The target is the molecular chaperone DnaJ from an unclassified Thalassotalea: MNKYRLVLVTFSLFTALSANAKTSIGYDSVESALTALKSKQGAQFSQQGGWTIVAEQEDGDYVLWSFTPTEHDAHPAAVKRKIVEKDKQIHIEMTALCQASKSQCDALIEEFKLLNDKIRQSMSQQ

The starting binder is a 113-residue nanobody: QVQLQESGGGLVQAGGSLRLSCAASGNTLGLYLIGWYRQAPGKEREFVAAITSGGGTNYADSVKGRFTISRDNAKNTVYLQMNSLKPEDTAVYYCASLLFTYWGQGTQVTVSS

Predicted structure:
Amino acid sequence: MNKYRLVLVTFSLFTALSANAKTSIGYDSVESALTALKSKQGAQFSQQGGWTIVAEQEDGDYVLWSFTPTEHDAHPAAVKRKIVEKDKQIHIEMTALCQASKSQCDALIEEFKLLNDKIRQSMSQQ
Amino acid sequence: QVQLQESGGGLVQAGGSLRLSCAASGNTLGLYLIGWYRQAPGKEREFVAAITSGGGTNYADSVKGRFTISRDNAKNTVYLQMNSLKPEDTAVYYCASLLFTYWGQGTQVTVSS
């Protein structure tokens, strides 16, 4: 009579639920966005009025990041604007991550909406 | 830092022409979307013309057909050709990177009657 060996190894594979939910800007925090951009080839940095401005390209479209200075009421915040030129018209796709109070973040977003409206008016037909 | 330098202003008689220049120094990020604005004494700054890196243009109604905005990417320079000038075109003219909200120092244009 031949006996076969039955070896039962139960291996419980726990799939870890990732808590890395992407925000609308594609990063978990303002700091992680800035850190990633600092290591990105082709990203170009400048300072304007204490703001950190980063320019890059995504799929041939111009992308502009604006990072608040420390003294800004909405700090820390990152505003990402993707500029799409189609049929000689400009479309601005804006996303933001703002880690301050709701009222301070809402004020920041309104400021950028007004800026974007002025840019669209400058580039629209009259 | 990107800096924008306006030039080409001056005094001209009505019906005359001037060409303004907006040159970028440093990197070229400031030239993606360039606008010209003007401000007369006691008035708010008003839009004149804008140009994209792809060459799309827009003009205020008050200057259409008289002014032409253009760019020379090899020179990192944007131009405003101003023809058929009128006394009401008298102002300080500013170039700006519209995405950075950065302004040049301005160049005076004075059109005498």

The site combines target strands, carrying I53, Y62, L64, I83, E85 and I90, with a helical stretch bearing L115, I119, S122 and M123. Numbering runs sequentially along each chain, without an antibody scheme.

All structures and binding effects here come from prediction, not laboratory measurement. Each mutant is built on and compared with the template, the best design so far.

## Mutant 1: Y59F

Does removing a CDR2 hydroxyl with Y59F matter?

Result: Predicted affinity is essentially unchanged, and the template stays. The tyrosine only grazes target Q126, and phenylalanine only grazes Q125, so the hydroxyl seems to contribute little.

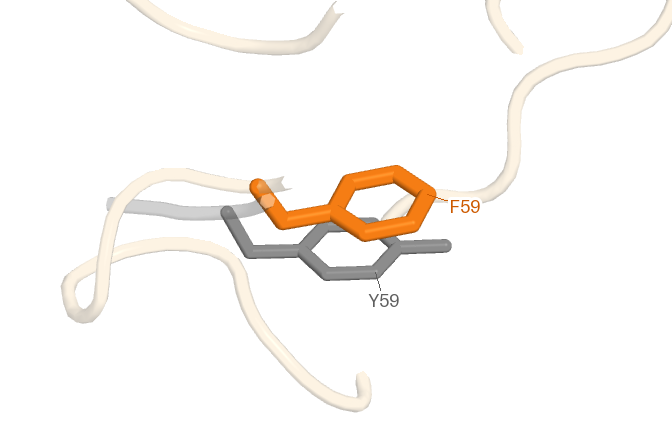
Y59F, with the old side chain gray and the new one orange; target residues, blue in close-ups, are too distant to appear. In every panel, a dashed line is a polar contact in that particular model; only those that persist from model to model count as bonds in the text.

## Mutant 2: L29F+G30L

What does L29F+G30L do in CDR1?

Result: The pair is expected to enhance affinity and joins the template. F29 keeps leucine's packing against target Q44 and A55, adding packing and a backbone hydrogen bond with Y62. Binder T28 gains hydrogen bonds to target Q44. Position 30 has no consistent contact before or after. The broader aromatic surface is a plausible cause, but neither substitution is tested alone.

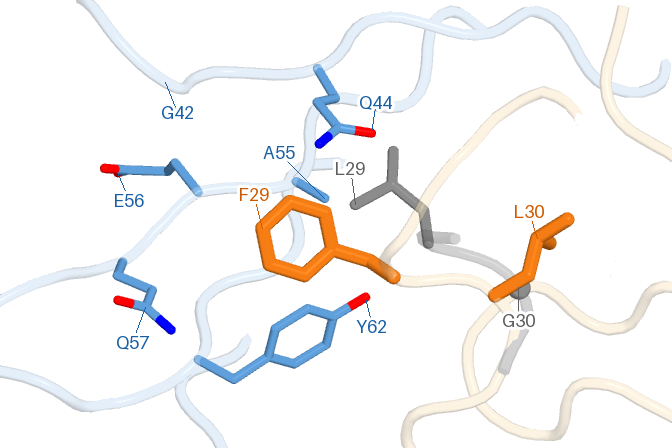
L29F+G30L with target Q44, A55 and Y62.

## Mutant 3: N27Q+F100Y

How does N27Q+F100Y, a longer amide in CDR1 and an extra hydroxyl in CDR3, fare?

Result: Predicted affinity decreases, so neither is kept. Position 27 remains in marginal contact, and Y100 still rests on target I53 and L64. However, the backbone hydrogen bond from position 100 to target Q48 disappears, as do binder T28's bonds to target Q44. Those losses may explain the decline, and either substitution could be responsible.

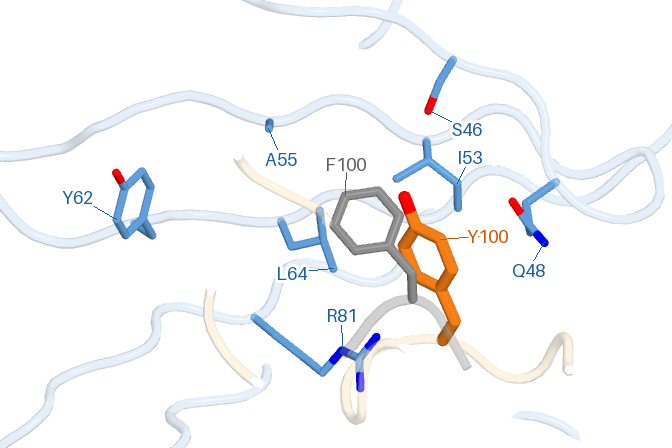
F100Y with target Q48, I53 and L64.

## Mutant 4: G56L

What happens when G56L gives a CDR2 glycine a side chain?

Result: Predicted affinity increases, and L56 is carried forward. Glycine merely brushes target E85, whereas leucine lies against K88, Q89 and M123. Even lysine and glutamine offer hydrocarbon stems to pack against, and covering this surface probably outweighs some packing lost elsewhere.

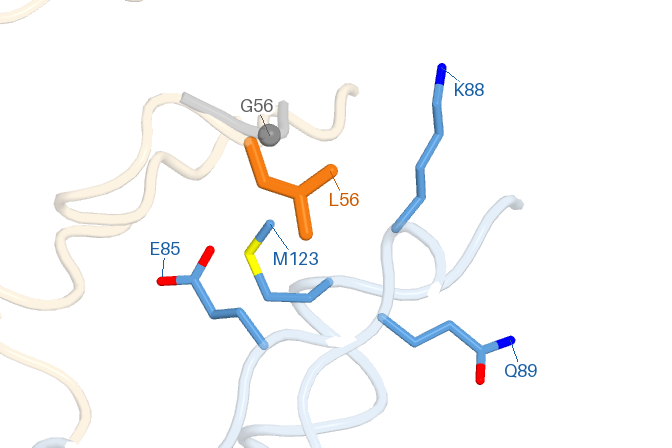
G56L with target E85, K88, Q89 and M123.

## Mutant 5: A50K+T52H

How does CDR2 respond to the larger side chains of A50K+T52H?

Result: The pair is expected to reduce affinity sharply and is discarded. In the template, A50 sits near target S122 and M123, while T52 hydrogen-bonds to target E85 and packs against E85 and M123. The mutant cannot be placed reliably on the target, so its contacts are unknown. Crowding or loss of the E85 bond is a reasonable guess.

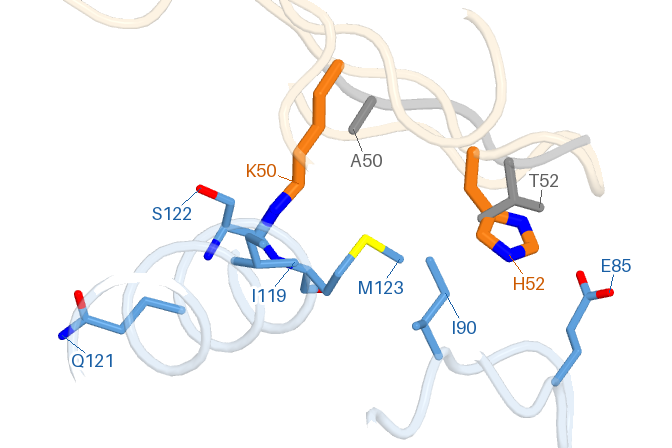
A50K+T52H with target E85, S122 and M123.

## Mutant 6: T28D

Does a negative charge in CDR1, from T28D, make a difference?

Result: Predicted affinity holds steady, and T28 stays. Both residues hydrogen-bond to target Q44 through backbone and side chain. Aspartate adds some packing there but apparently does much the same job.

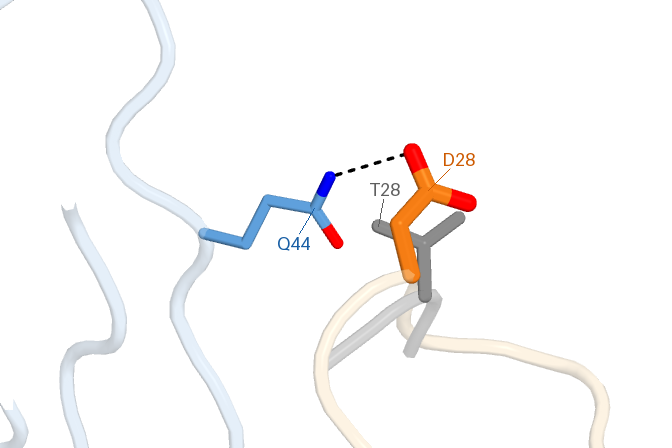
T28D beside target Q44.

## Mutant 7: Y32E

What if Y32E trades a CDR1 ring for an acid?

Result: Predicted affinity decreases, so the template keeps Y32. Tyrosine packs against target Y62 and I83 and hydrogen-bonds to E85. Glutamate packs against and hydrogen-bonds to target Y62, but loses the other two partners. Its charge is probably a poor match for a hydrophobic patch beside another acid.

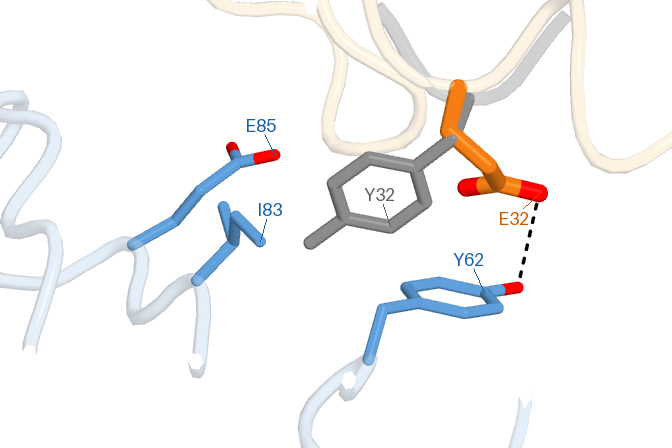
Y32E with target Y62, I83 and E85.

## Mutant 8: F29Y

What comes of adding a CDR1 hydroxyl with F29Y?

Result: No appreciable change in affinity is expected, and F29 remains. Tyrosine preserves packing with target Q44, A55 and Y62, though not with E56 and Q57, and the backbone bond to Y62 goes. The contacts shared by both rings seem sufficient.

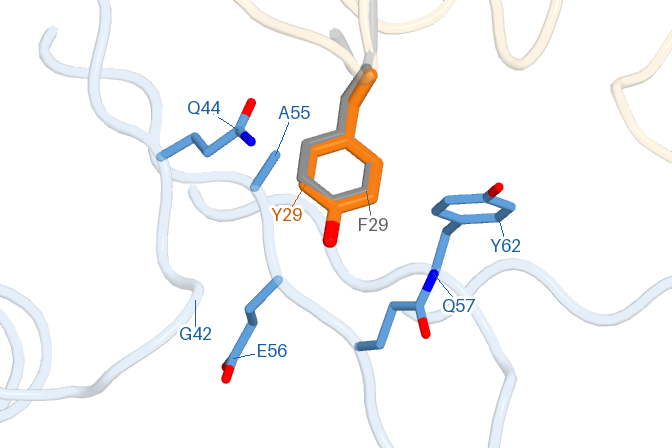
F29Y with target Q44, A55, E56, Q57 and Y62.

## Mutant 9: L33Y

How does an aromatic ring fare further along CDR1, in L33Y?

Result: This substitution is expected to reduce affinity and is dropped. Leucine packs against target M123, while tyrosine reaches I83 and I90 and hydrogen-bonds to E85. Meanwhile, binder Y32 loses target I83, and binder T28 and F29 lose backbone hydrogen bonds. The ring appears to gain its contacts at the expense of the rest of the loop.

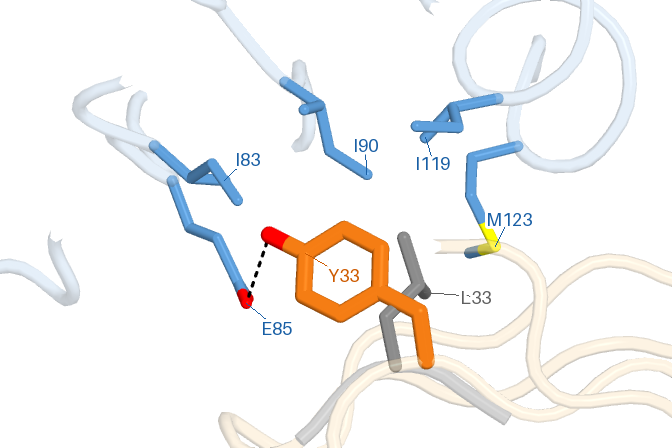
L33Y with target I83, E85, I90 and M123.

## Mutant 10: L98I

Does shifting a side-chain branch in CDR3 with L98I matter?

Result: Predicted affinity stays about level, leaving L98 in place. Isoleucine turns a glancing contact with target I119 into packing, but binder L99 loses its backbone hydrogen bond to target R81. The two effects may cancel.

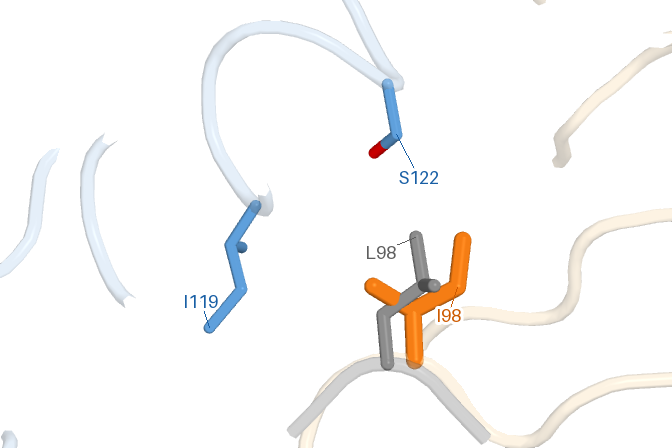
L98I with target I119 and S122.

## Mutant 11: L56Y

What does a ring in CDR2 bring, through L56Y?

Result: Affinity is expected to be similar, and L56 is retained. Tyrosine packs against target K88 but gives up Q89 and M123. Since both residues do comparably well, having a sizeable side chain against K88 may be what counts.

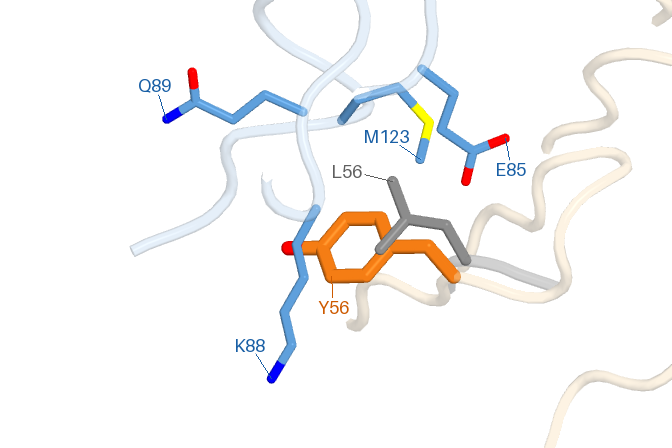
L56Y with target K88, Q89 and M123.

## Mutant 12: Y102V

What follows when Y102V shrinks the end of CDR3?

Result: Predicted affinity increases, and V102 enters the template. Tyrosine packs against target Q48, which valine hardly reaches. No new contact appears, so the contacts do not explain the gain.

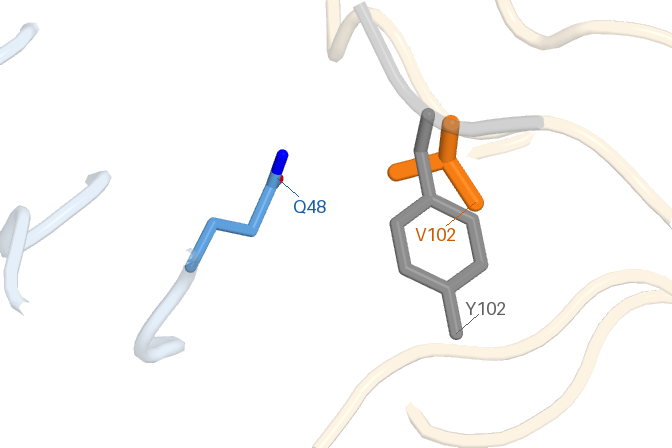
Y102V beside target Q48.

## Mutant 13: F100Y

What does F100Y do on its own?

Result: Predicted affinity hardly moves, and F100 stays. Both rings cover target I53 and L64, although tyrosine again lacks the backbone bond to Q48. This points toward N27Q as the liability in mutant 3, with the caveat that the template has since changed.

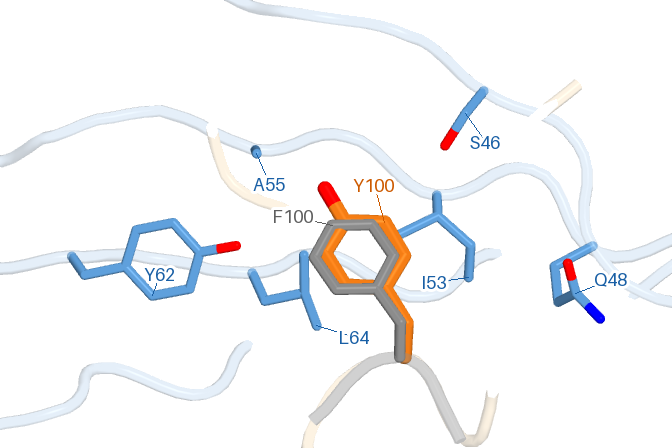
F100Y with target Q48, I53 and L64.

## Mutant 14: L33I

How does leucine's isomer perform in CDR1, with L33I?

Result: It is expected to enhance affinity and is adopted. Leucine packs against target I90 and M123 in this template, and isoleucine only skims them. Elsewhere, binder V2 hydrogen-bonds to target Q48, binder N27 to the target F45 backbone, and binder L30 meets target I53, while binder T28 and F100 lose hydrogen bonds. The benefit may be indirect, with branching near the backbone changing how the loop settles.

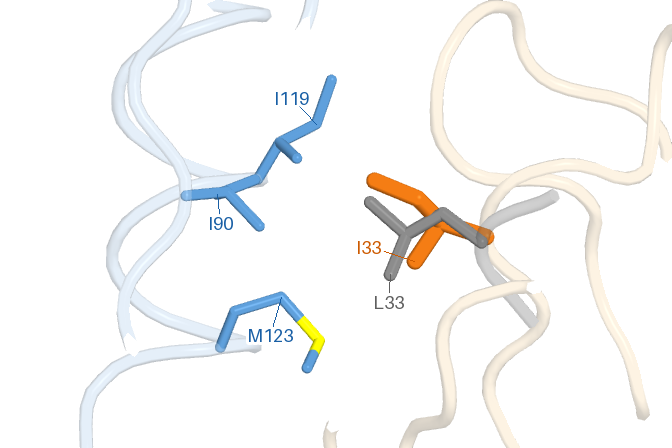
L33I with target I90, I119 and M123.

## Mutant 15: L30D

What is the effect of placing an acid in CDR1 with L30D?

Result: Predicted affinity decreases steeply, so L30 is kept. By now this leucine packs against target S46 and I53, whereas aspartate finds no lasting partner. A carboxylate is costly to pull out of water and probably cannot replace leucine against nonpolar I53.

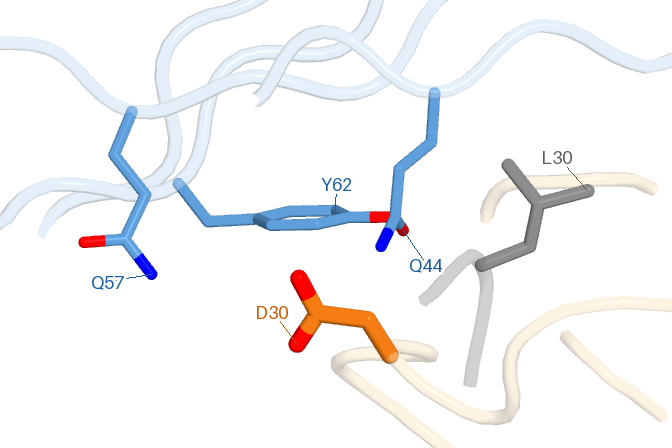
L30D, with the old binder overlaid on the new pose, near target Q44, Q57 and Y62.

## Mutant 16: T101D

And what about an acid in CDR3, with T101D?

Result: Predicted affinity increases, making this the template. Aspartate packs against target L115, which threonine only brushes. Hydrogen bonds also rearrange: binder Q3 replaces V2 at target Q48, and binder N27 moves from target F45 to S46 and Q47. Nearby target K118 might favor a negative charge, though no salt bridge is seen.

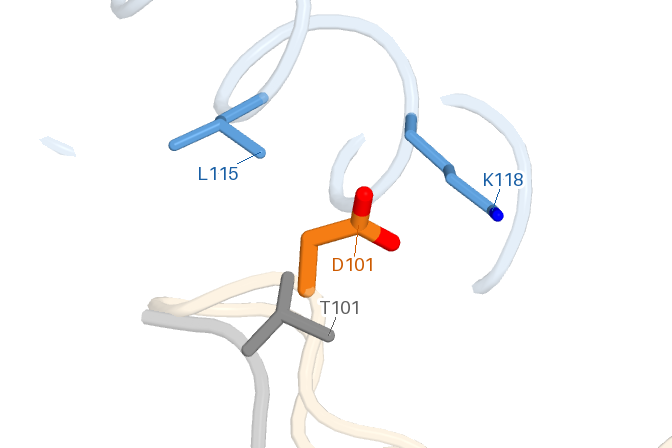
T101D with target L115 and K118.

## Mutant 17: L99Q

How does CDR3 respond to the polar amide of L99Q?

Result: The substitution is expected to reduce affinity and is not kept. The backbone hydrogen bond to target R81 survives, but packing against I83 and I119 gives way to contact with L64. Leucine bridges strand and helix through those two isoleucines, a setting that likely suits glutamine less well.

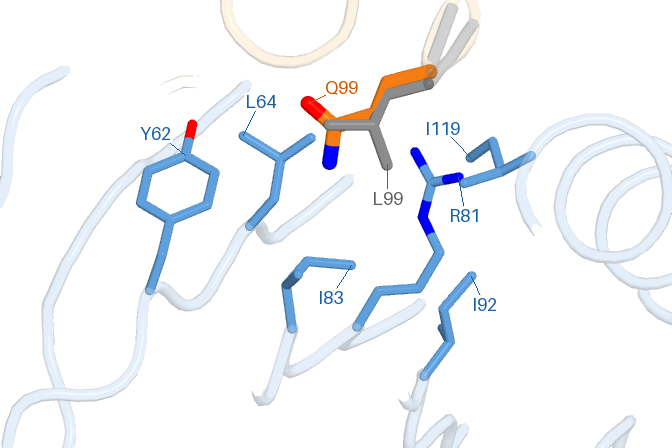
L99Q with target L64, R81, I83 and I119.

## Mutant 18: L56T+L98F

What does L56T+L98F do, with a smaller residue in CDR2 and a larger one in CDR3?

Result: Predicted affinity decreases greatly, and the template stands. T56 retains target K88 and hydrogen-bonds to E85, but loses Q89 and M123. F98 retains target I119 and adds S122, while CDR1 contacts shift. Lost packing or a ring that nudges the binder aside could be responsible, but the pair does not separate them.

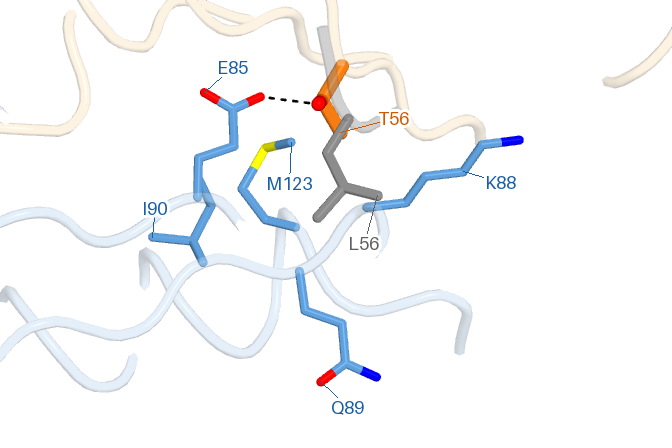
L56T with target E85, K88, Q89 and M123.

## The final design

The best design is mutant 16, carrying L29F+G30L+L33I+G56L+T101D+Y102V: QVQLQESGGGLVQAGGSLRLSCAASGNTFLLYIIGWYRQAPGKEREFVAAITSGGLTNYADSVKGRFTISRDNAKNTVYLQMNSLKPEDTAVYYCASLLFDVWGQGTQVTVSS

Its interface is confidently modelled, and its predicted affinity is far above that of the starting nanobody.

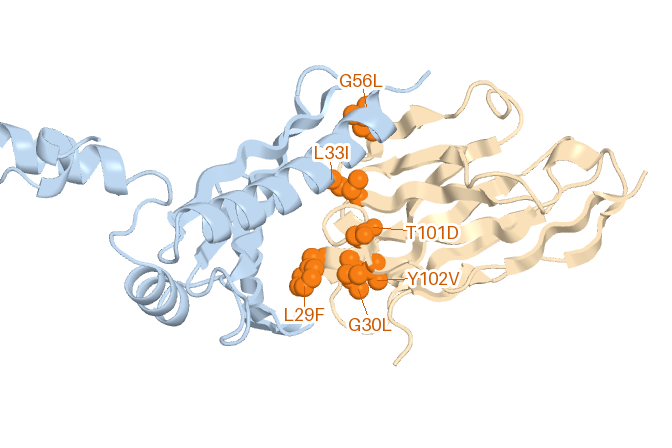
The final complex, with the target pale blue, the binder pale orange and the substituted side chains as orange spheres.

## What this target wants

The predictions favor hydrophobic coverage of the target's strands. Aromatic rings at binder positions 29 and 100 cover target I53 and L64 in the final design, and binder Y32 covers target Y62 and I83. Binder L99 links target I83 to I119 on the helix. Leucine is strongly preferred to aspartate at binder position 30, isoleucine does best at 33, and leucine or tyrosine at 56 reaches target K88.

Polar contacts surround this packing: binder T52 with target E85, binder Y37 and N58 with target S122, and binder N27 with target S46 through Q48. Aspartate at binder position 101 and valine at 102 are also favored, for less certain reasons.

In the binder, the predictions argue against acids at 30 and 32, tyrosine at 33 and glutamine at 99, along with the pairs A50K+T52H, L56T+L98F and N27Q+F100Y. They also favor judging a side chain by how its whole loop sits, since more contacts at one position can come with lower predicted affinity.